Substitutions in a minibinder against a viral nucleotide-diphospho-sugar transferase domain

The target is a protein from a viral metagenome that contains a nucleotide-diphospho-sugar transferase domain. The binder is a helical miniprotein of 71 residues. Nothing here is measured: every structure and outcome comes from computational prediction.

Target sequence: MEAPPAAKICFITAIYGGYEKTCKPYAKQTVPADFICFTDSKTLTPNGWTIDNTPYHLTDKSHLDNDTYINSLSNNTHTFNVAKYYKQAFQNIPILKKYDAIVWLDGSVEIIYDKTAEYILSRIYTHKIIGWHHEFRNGVLRNEAVGSGDSRYSSTFWNNQRQPRQDVMAQYNEYVRNGYSEDYFKSLGPCSPHLGVWITCFVAFFNKDSIVSEFLDFWYLQTLMHTTQDQVGFSYACQKKKLIPYTLPNNEISGQDPHVATQIYRKHGHNE

Starting binder: MTVKEIKKEVREIARGVDAAESLTEEEIDEIIRKLMKAQYALEPAAAKGNKDAAAFIPTVIDINRRALYGR

This is the structural model for those sequences.
């Protein structure tokens, strides 16, 4: 029997502090694909994922004792923020360097489409990043920042842990002060009014490209400097690095690309 | 590189950032690249309890911000 070809794509997630009790199952893919869950849990139900307990994230927690010099939100101790290392800094993880494509999935996301890996691989070498537009923001980043003020980012306590209050609106205002323009993505063509805010619960990257490497470092820096609302930082990074994700669903830009999120993935409630 | 050597390199970068009247986009990109590399090099030592490395990481982040925003 021939050995299967080595996977060129890896789906990754990170589950720290018991944020989820299980990895979500995934549809068997039509091409080789690896699924790796980074976690502190010894009891997490893997549902087919490879479990890696190595703590590649190395966030110093001592900085939270002083509010004068510290862009401390990236260094707060909330276990959700540990996951941001894996989402935004995975290029520093040695076992991931061999893959051509890395796909981040939030811990609550189940891949239900068996051609997901095939689809990503057919596009990632050209387009470098594949992402989903935010259907409820109409491409306006300010609306994402405002919406974040009604969520966990504005709270000093959630999911049984304390955190610094995260001022996402201040982050957005700083971006505008430093050149962020709501018109940038709209100026890319008459069919682009929906571009400008992406959902990052599912996002794919070309893992062997220096431009993507610089994007990831810049995106992670936004989280370190500002807030863990990485979707606001994502749009800023796209504009700053002039890197526009291949955006789903977008028939007008990508031709006949009929995939909608509900055909590719399902989002679960937490701790399921 | 040792933690001491990394800190020395970062401080040299900081002096350049603070002395510059302005930085080009290419200069800022190079500075960010160097500072992120320095931060990633400090993180394993900080995680193992090296207090000097841990205390310096916020400084690296602040220098990155100053380079990016010019202040």
């Amino acid at each position: 029997m021939e050995a299967p070809p080595a996977a060129k794509i890896c789906f990754i997630t990170a589950i720290y502090g018991g944020y989820e009790k299980t990895c979500k199952p995934y549809a068997k893919q039509t091409v080789p694909a690896d699924f790796i869950c980074f976690t502190d849990s010894k009891t997490l139900t893997p549902n087919g994922w490879t479990i890696d307990n190595t703590p590649y994230h190395l966030t110093d927690k001592s900085h939270l004792d002083n509010d004068t010099y510290i862009n401390s939100l990236s260094n707060n101790t909330h276990t959700f923020n540990v996951a941001k290392y894996y989402k935004q800094a995975f290029q520093n993880i040695p076992i991931l360097k061999k893959y051509d494509a890395i796909v981040w999935l939030d811990g609550s996301v189940e891949i239900i489409y068996d051609k997901t890996a095939e689809y990503i691989l057919s596009r990632i070498y050209t387009h470098k990043i594949i992402g989903w537009h935010h259907e409820f923001r109409n491409g306006v980043l300010r609306n994402e920042a405002v919406g974040s003020g009604d969520s966990r980012y504005s709270s000093t306590f959630w999911n049984n842990q304390r955190q610094p209050r995260q001022d996402v609106m201040a982050q957005y205002n700083e971006y505008v002060r430093n050149g962020y323009s709501e018109d940038y993505f709209k100026s890319l063509g008459p069919c682009s009014p929906h571009l400008g805010v992406w959902i990052t619960c599912f996002v794919a990257f070309f893992n062997k490209d220096s431009i993507v490497s610089e994007f990831l470092d810049f995106w992670y820096l936004q989280t370190l400097m500002h807030t863990t609302q990485d979707q606001v930082g994502f749009s800023y990074a796209c504009q700053k690095k002039k890197l526009i994700p291949y955006t789903l669903p977008n028939n007008e830009i990508s031709g006949q690309d009929p995939h909608v999120a509900t055909q590719i993935y399902r989002k679960h409630g937490h701790n399921e | 590189m040792t933690v001491k050597e990394i800190k020395k390199e970062v401080r040299e970068i900081a002096r350049g950032v603070d002395a510059a009247e302005s930085l080009t986009e290419e200069e800022i990109d190079e500075i960010i690249r160097k500072l992120m590399k320095a931060q990633y090099a400090l993180e394993p030592a900080a995680a193992k309890g090296n207090k000097d490395a841990a205390a310096f990481i916020p400084t690296v982040i602040d220098i990155n911000r100053r380079a990016l925003y010019g202040r």

The site is mostly helical. The target's Phe218, Tyr220, Leu221, Leu224 and Met225 form a hydrophobic surface, bordered by Glu174, Glu214, Asp217, Lys241 and a loop carrying His57 and Leu58. The binder meets it with helices 2 and 3. Each mutant is made from the best design so far, called the parent.

1. E25I/I32R/E43D/R65K in the binder, compared with the parent, produces much looser predicted binding. The mutant has no reliable pose. In the parent, Ile32 rests on the target's Phe218 and Leu221, so arginine there would put a charge against hydrophobic side chains. That is a plausible cause, but the binder also gives up Glu25, which pairs with target Lys242, and alters its contacts with Leu58 and Met225.

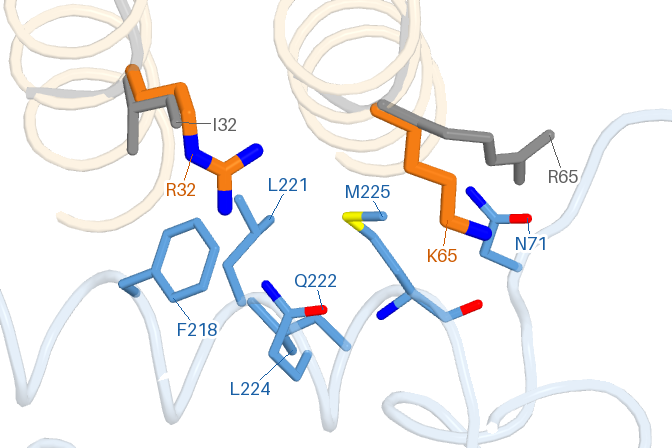
R65K and I32R overlaid on the parent's pose near target Phe218, Leu221 and Met225, with old side chains gray, new ones orange and target residues blue. Throughout, dashed lines are the polar contacts of just the one model drawn; only those that persist from model to model count as bonds in the text.

2. I'd call D29R/Y69N a heavy loser for predicted binding. The model cannot place it with confidence. The parent's Asp29 forms a salt bridge with target Lys241, which arginine cannot keep. Its Tyr69 lies against the target's Glu174, Asn178 and Met225 and hydrogen-bonds to His226, a surface that asparagine is probably too small to cover.

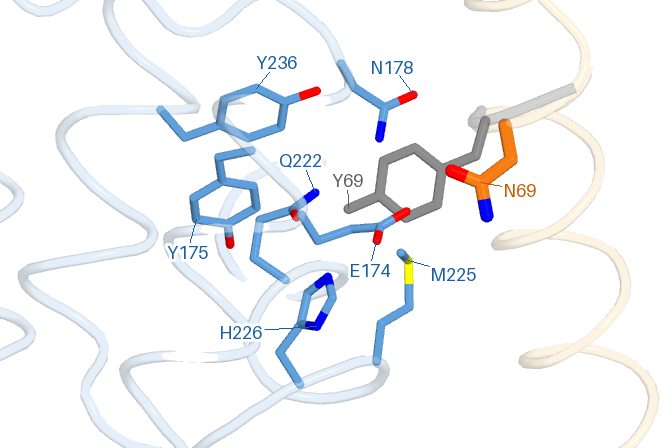
Y69N overlaid on the parent's pose, among target Glu174, Asn178, Met225 and His226.

3. Here's my read on Q39H/E43W: probably a gain in computed affinity. His39 settles against target Leu224, which glutamine only grazed. Glu43 reached just Leu58 of the target, whereas Trp43 also meets His57, Tyr85 and Tyr220. The added ring surface seems to outweigh the loss of the salt bridge between binder Glu25 and target Lys242, though neither substitution is tested alone. This mutant becomes the parent.

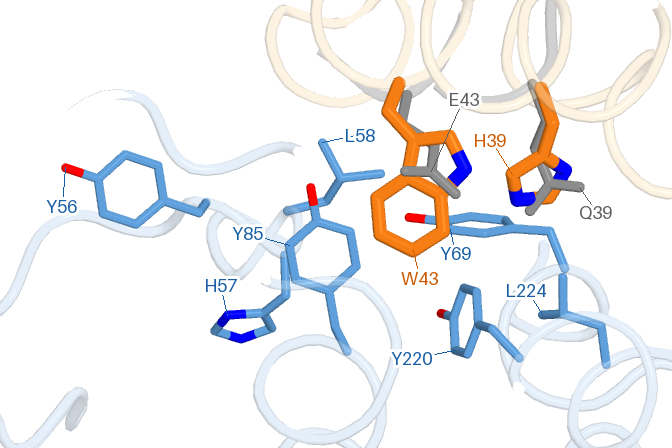
E43W and Q39H with target His57, Leu58, Tyr85, Tyr220 and Leu224.

4. Compared with the new parent, M36L/K48L is predicted to bind far more loosely. Met36 spans the target's Asp217 and Leu221, but the shorter, branched leucine keeps only Asp217. The binder's Tyr40 also loses its hydrogen bond to Asp217. New contacts from Leu48, which brushes target His63, and from Arg71 to target Arg177 do not compensate. Methionine's reach and flexibility may be what this spot needs.

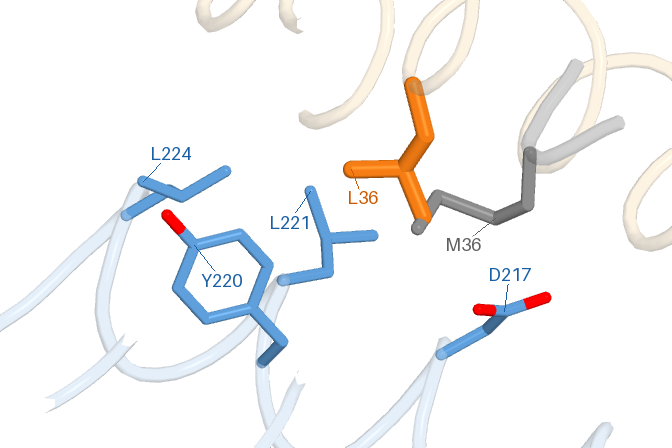
M36L beside target Asp217, Tyr220, Leu221 and Leu224.

5. I'd call M36F/K48E/I57L/R65A a loser by a wide margin in the model. No dependable pose emerges. The parent's Lys48 and Ile57 make no lasting contact, so suspicion falls on the other positions. A rigid phenylalanine may not fit where Met36 lies, and alanine removes the long Arg65 side chain, which rests on target Met225 and hydrogen-bonds to its backbone.

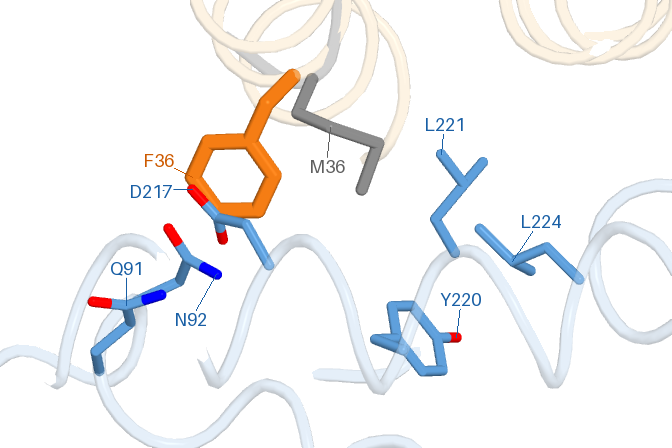
M36F overlaid on the parent's pose near target Asp217, Tyr220 and Leu221.

6. My read on N50D/A54Q is a probable gain in predicted affinity. Ala54, in helix 3, only skims target Leu64, while the longer glutamine lies against target His63. Position 50 is in a loop and holds no steady contact as either asparagine or aspartate. The extra reach at 54 is the visible change, but an indirect effect of Asp50 is possible. Both carry forward.

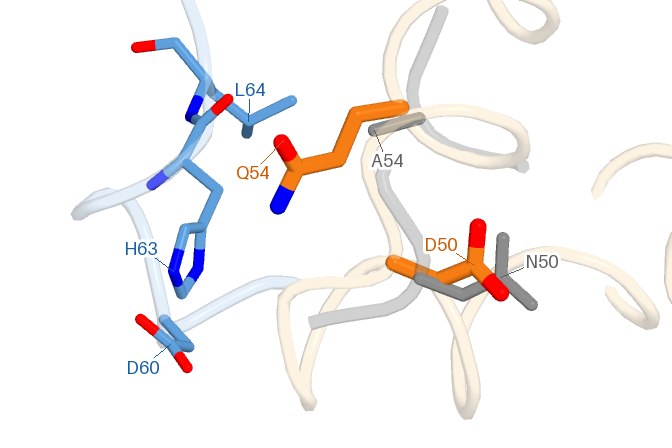
A54Q and N50D with target Asp60, His63 and Leu64.

7. I32V/H39R/I57V/L68I, set against that parent, gives much weaker modelled binding. Its placement is uncertain. The parent's Ile32 and Leu68 both press on target Phe218, and also meet Leu221 and Met225 respectively. Shortening one and moving the branch point of the other could spoil a close fit. The His39 ring on target Leu224 goes too, while position 57 was only marginally involved.

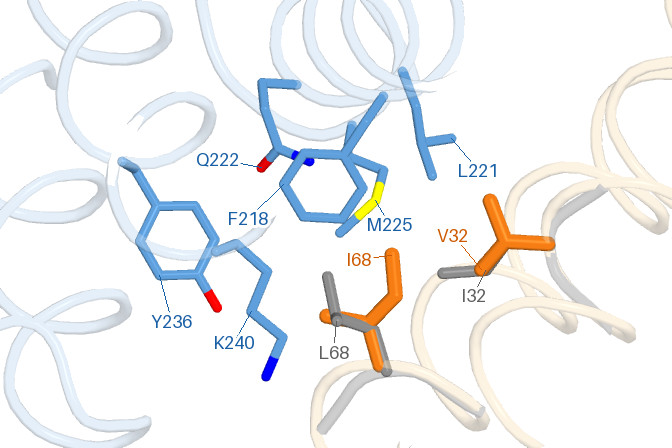
L68I and I32V overlaid on the parent's pose by target Phe218, Leu221 and Met225.

8. I'd call R33K/A46E a major loser for expected binding. Arg33 makes a salt bridge with target Glu214, which lysine hardly reaches despite having the same charge. Glu46 loses the light touch that alanine had on target Leu58. The lost bridge and a new acid near a hydrophobic residue may both count, though these changes look small for so large a drop.

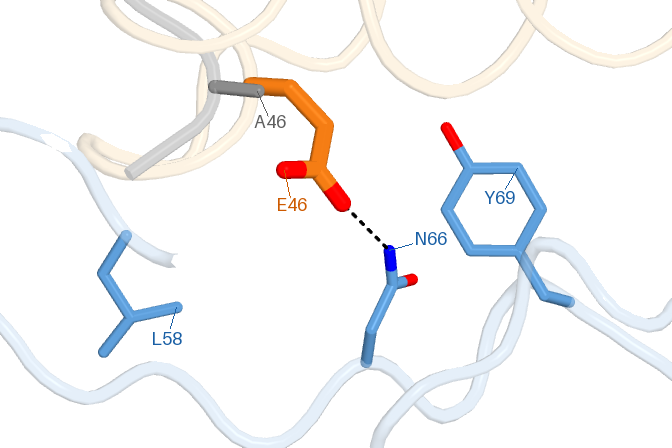
A46E near target Leu58, Asn66 and Tyr69.

9. Here's my read on R33K/R65P: probably a steep loss in computed affinity. The mutant finds no convincing pose. Proline removes the hydrogen bond and packing between Arg65 and target Met225, and is likely to distort helix 3. Lys33 is shared with the previous mutant, so proline cannot take all the blame.

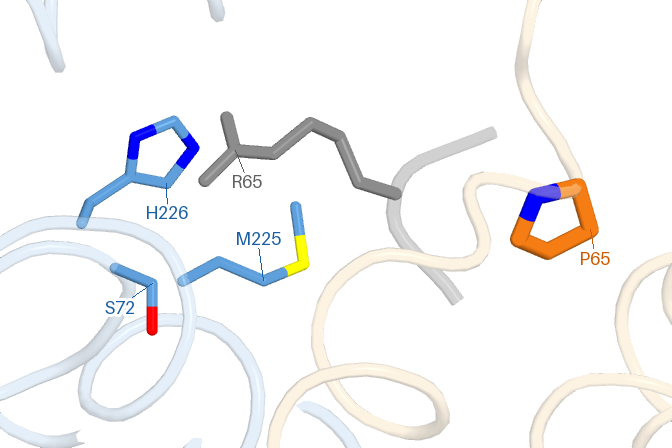
R65P overlaid on the parent's pose near target Ser72, Met225 and His226.

10. H39L/Y40H/W43H/Y69F produces predicted binding about equivalent to the parent's. His40 keeps the hydrogen bond to target Asp217 and adds one to Asn92, but leaves Ala89. His43 trades the target's Leu58 for Tyr220. Phe69 loses His226 but gains Tyr175 and Tyr236. Leu39 only grazes target Leu224, binder Ile32 slips off Phe218, and binder Ala47 and Gln54 pick up His57 and Leu58. Gains and losses appear to cancel, perhaps because 40, 43 and 69 all keep rings. The parent stays.

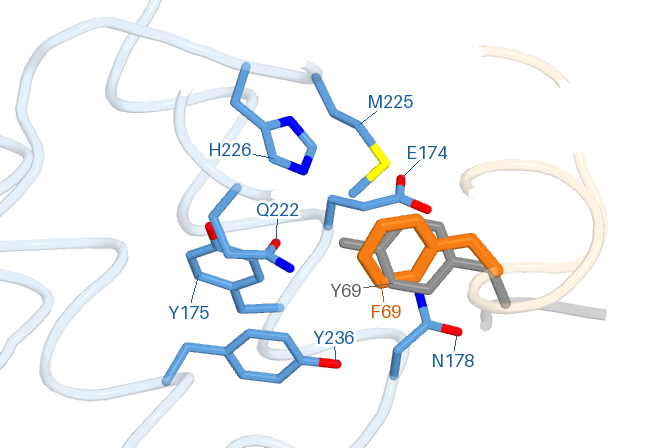
Y69F among target Glu174, Tyr175, Asn178, Met225, His226 and Tyr236.

11. I'd call K34R/W43Q/P44E/K48E a winner for predicted binding. The contacts explain this poorly. Gln43 retains only target His57, giving up Leu58 and Tyr85, and Arg34, Glu44 and Glu48 have no stable contact. Elsewhere, binder Tyr40 now packs against target Asp217, and Gln54 against Leu58. Replacing Pro44 may regularize helix 2 and let it seat better, but that is an inference. All four substitutions enter the parent.

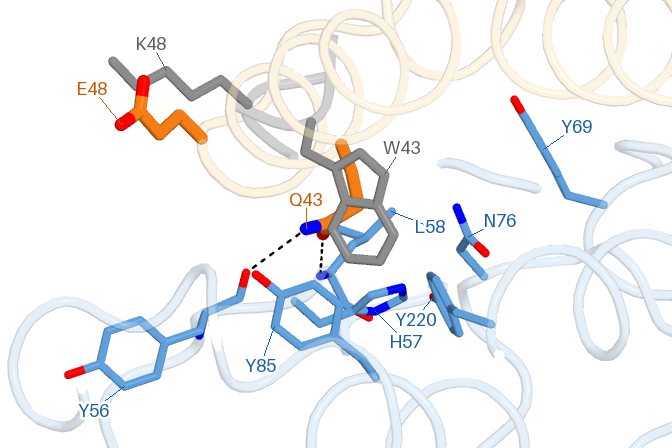
W43Q and K48E with target His57, Leu58, Tyr85 and Tyr220.

12. My read on Y40H/A47E/Q54M/L68F is probably a large fall in modelled affinity. The pose is no longer trustworthy. The parent's Tyr40 covers the target's Tyr85, Ala89, Asn92, Asp217 and Tyr220, but histidine was tolerated there in mutant 10, in different company. Glu47 would bring a charge up to target Leu58, which Gln54 also touches, and Phe68 may be too bulky against Phe218 and Met225.

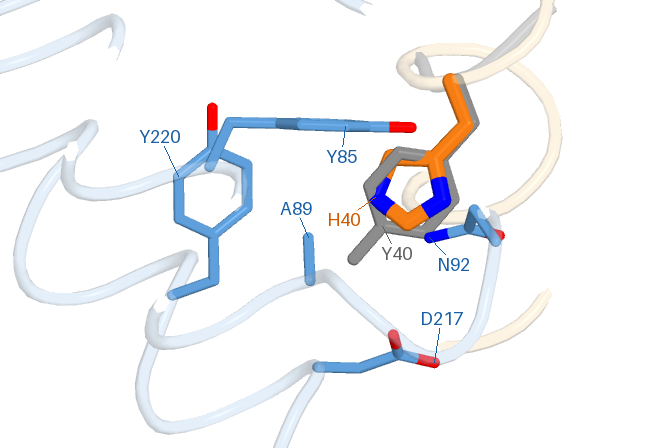
Y40H overlaid on the parent's pose among target Tyr85, Ala89, Asn92, Asp217 and Tyr220.

13. Q54K/I61M/L68I/R71F, compared with the parent, is expected to bind much more loosely. It cannot be positioned reliably. Phe71 forfeits the salt bridge from Arg71 to target Glu174, though it removes a like charge near Arg177. Ile61 and Leu68, which share target Met225, are reshaped together, and a charge replaces Gln54 beside Leu58. Ile68 also appears in mutant 7, making it a suspect without isolating it.

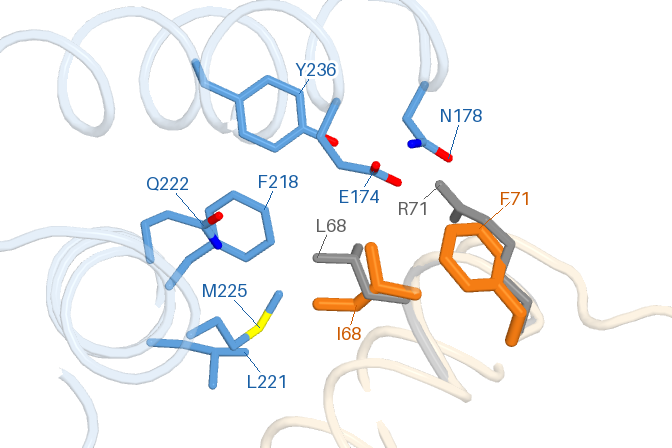
L68I and R71F overlaid on the parent's pose near target Glu174, Phe218 and Met225.

14. I'd call E25Q/A47R/P58S/I61E a substantial loser for computed binding. Ile61 lies on the target's Leu224 and Met225, and glutamate abandons both to hydrogen-bond with Ser74. Arg47 meets target Tyr56 instead of Leu58, and binder Tyr40 loses Tyr85. Position 25 still just skims target Lys240, and Ser58 brushes Ser74. The likeliest cost is the exchange of hydrophobic packing for charged side chains.

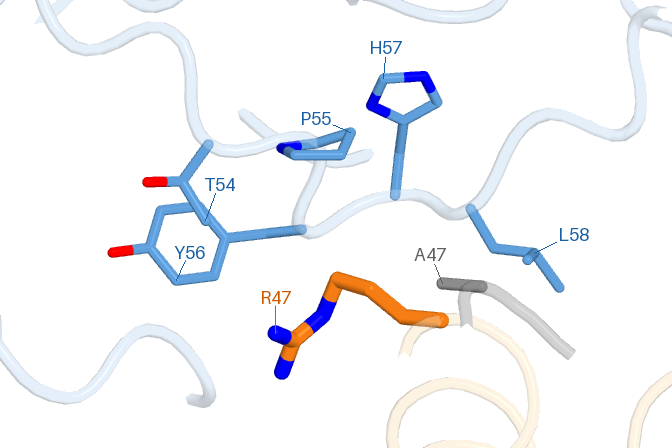
A47R beside target Tyr56, His57 and Leu58.

The best design overall is mutant 11, which carries K34R/Q39H/E43Q/P44E/K48E/N50D/A54Q relative to the start. Its predicted binding is far better than the starting binder's, and its interface is modelled with confidence.

Final binder: MTVKEIKKEVREIARGVDAAESLTEEEIDEIIRRLMKAHYALQEAAAEGDKDAQAFIPTVIDINRRALYGR

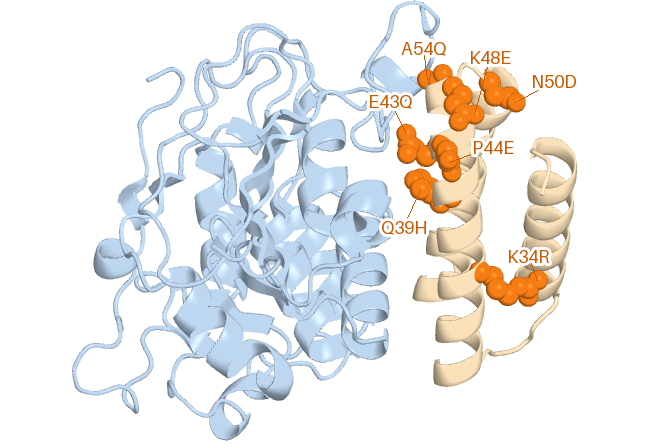
The whole final complex, with the target pale blue, the binder pale orange and side chains that differ from the start as orange spheres.

The predictions favor a closely fitted hydrophobic center, although every mutant combines substitutions, so single-position preferences are inferred. The binder's Ile32, Met36, Ile61 and Leu68, helped by His39 and Asn64, cover the target's Phe218, Leu221, Leu224 and Met225. Binder position 40 suits a ring that can hydrogen-bond to target Asp217, and 69 suits an aromatic ring, with tyrosine retained at both.

Around that center, the model favors the binder's Asp29 facing Lys241, Arg65 reaching the Met225 backbone and Arg71 facing Glu174. Arginine looks safer than lysine at 33. Toward the target's His57 and Leu58, it favors a small Ala47 and glutamines at 43 and 54, with no need for a large ring at 43. The changes to avoid are charges at 32, 47 or 61, proline at 65, a small polar residue at 69, and even conservative reshaping at 32, 36 or 68.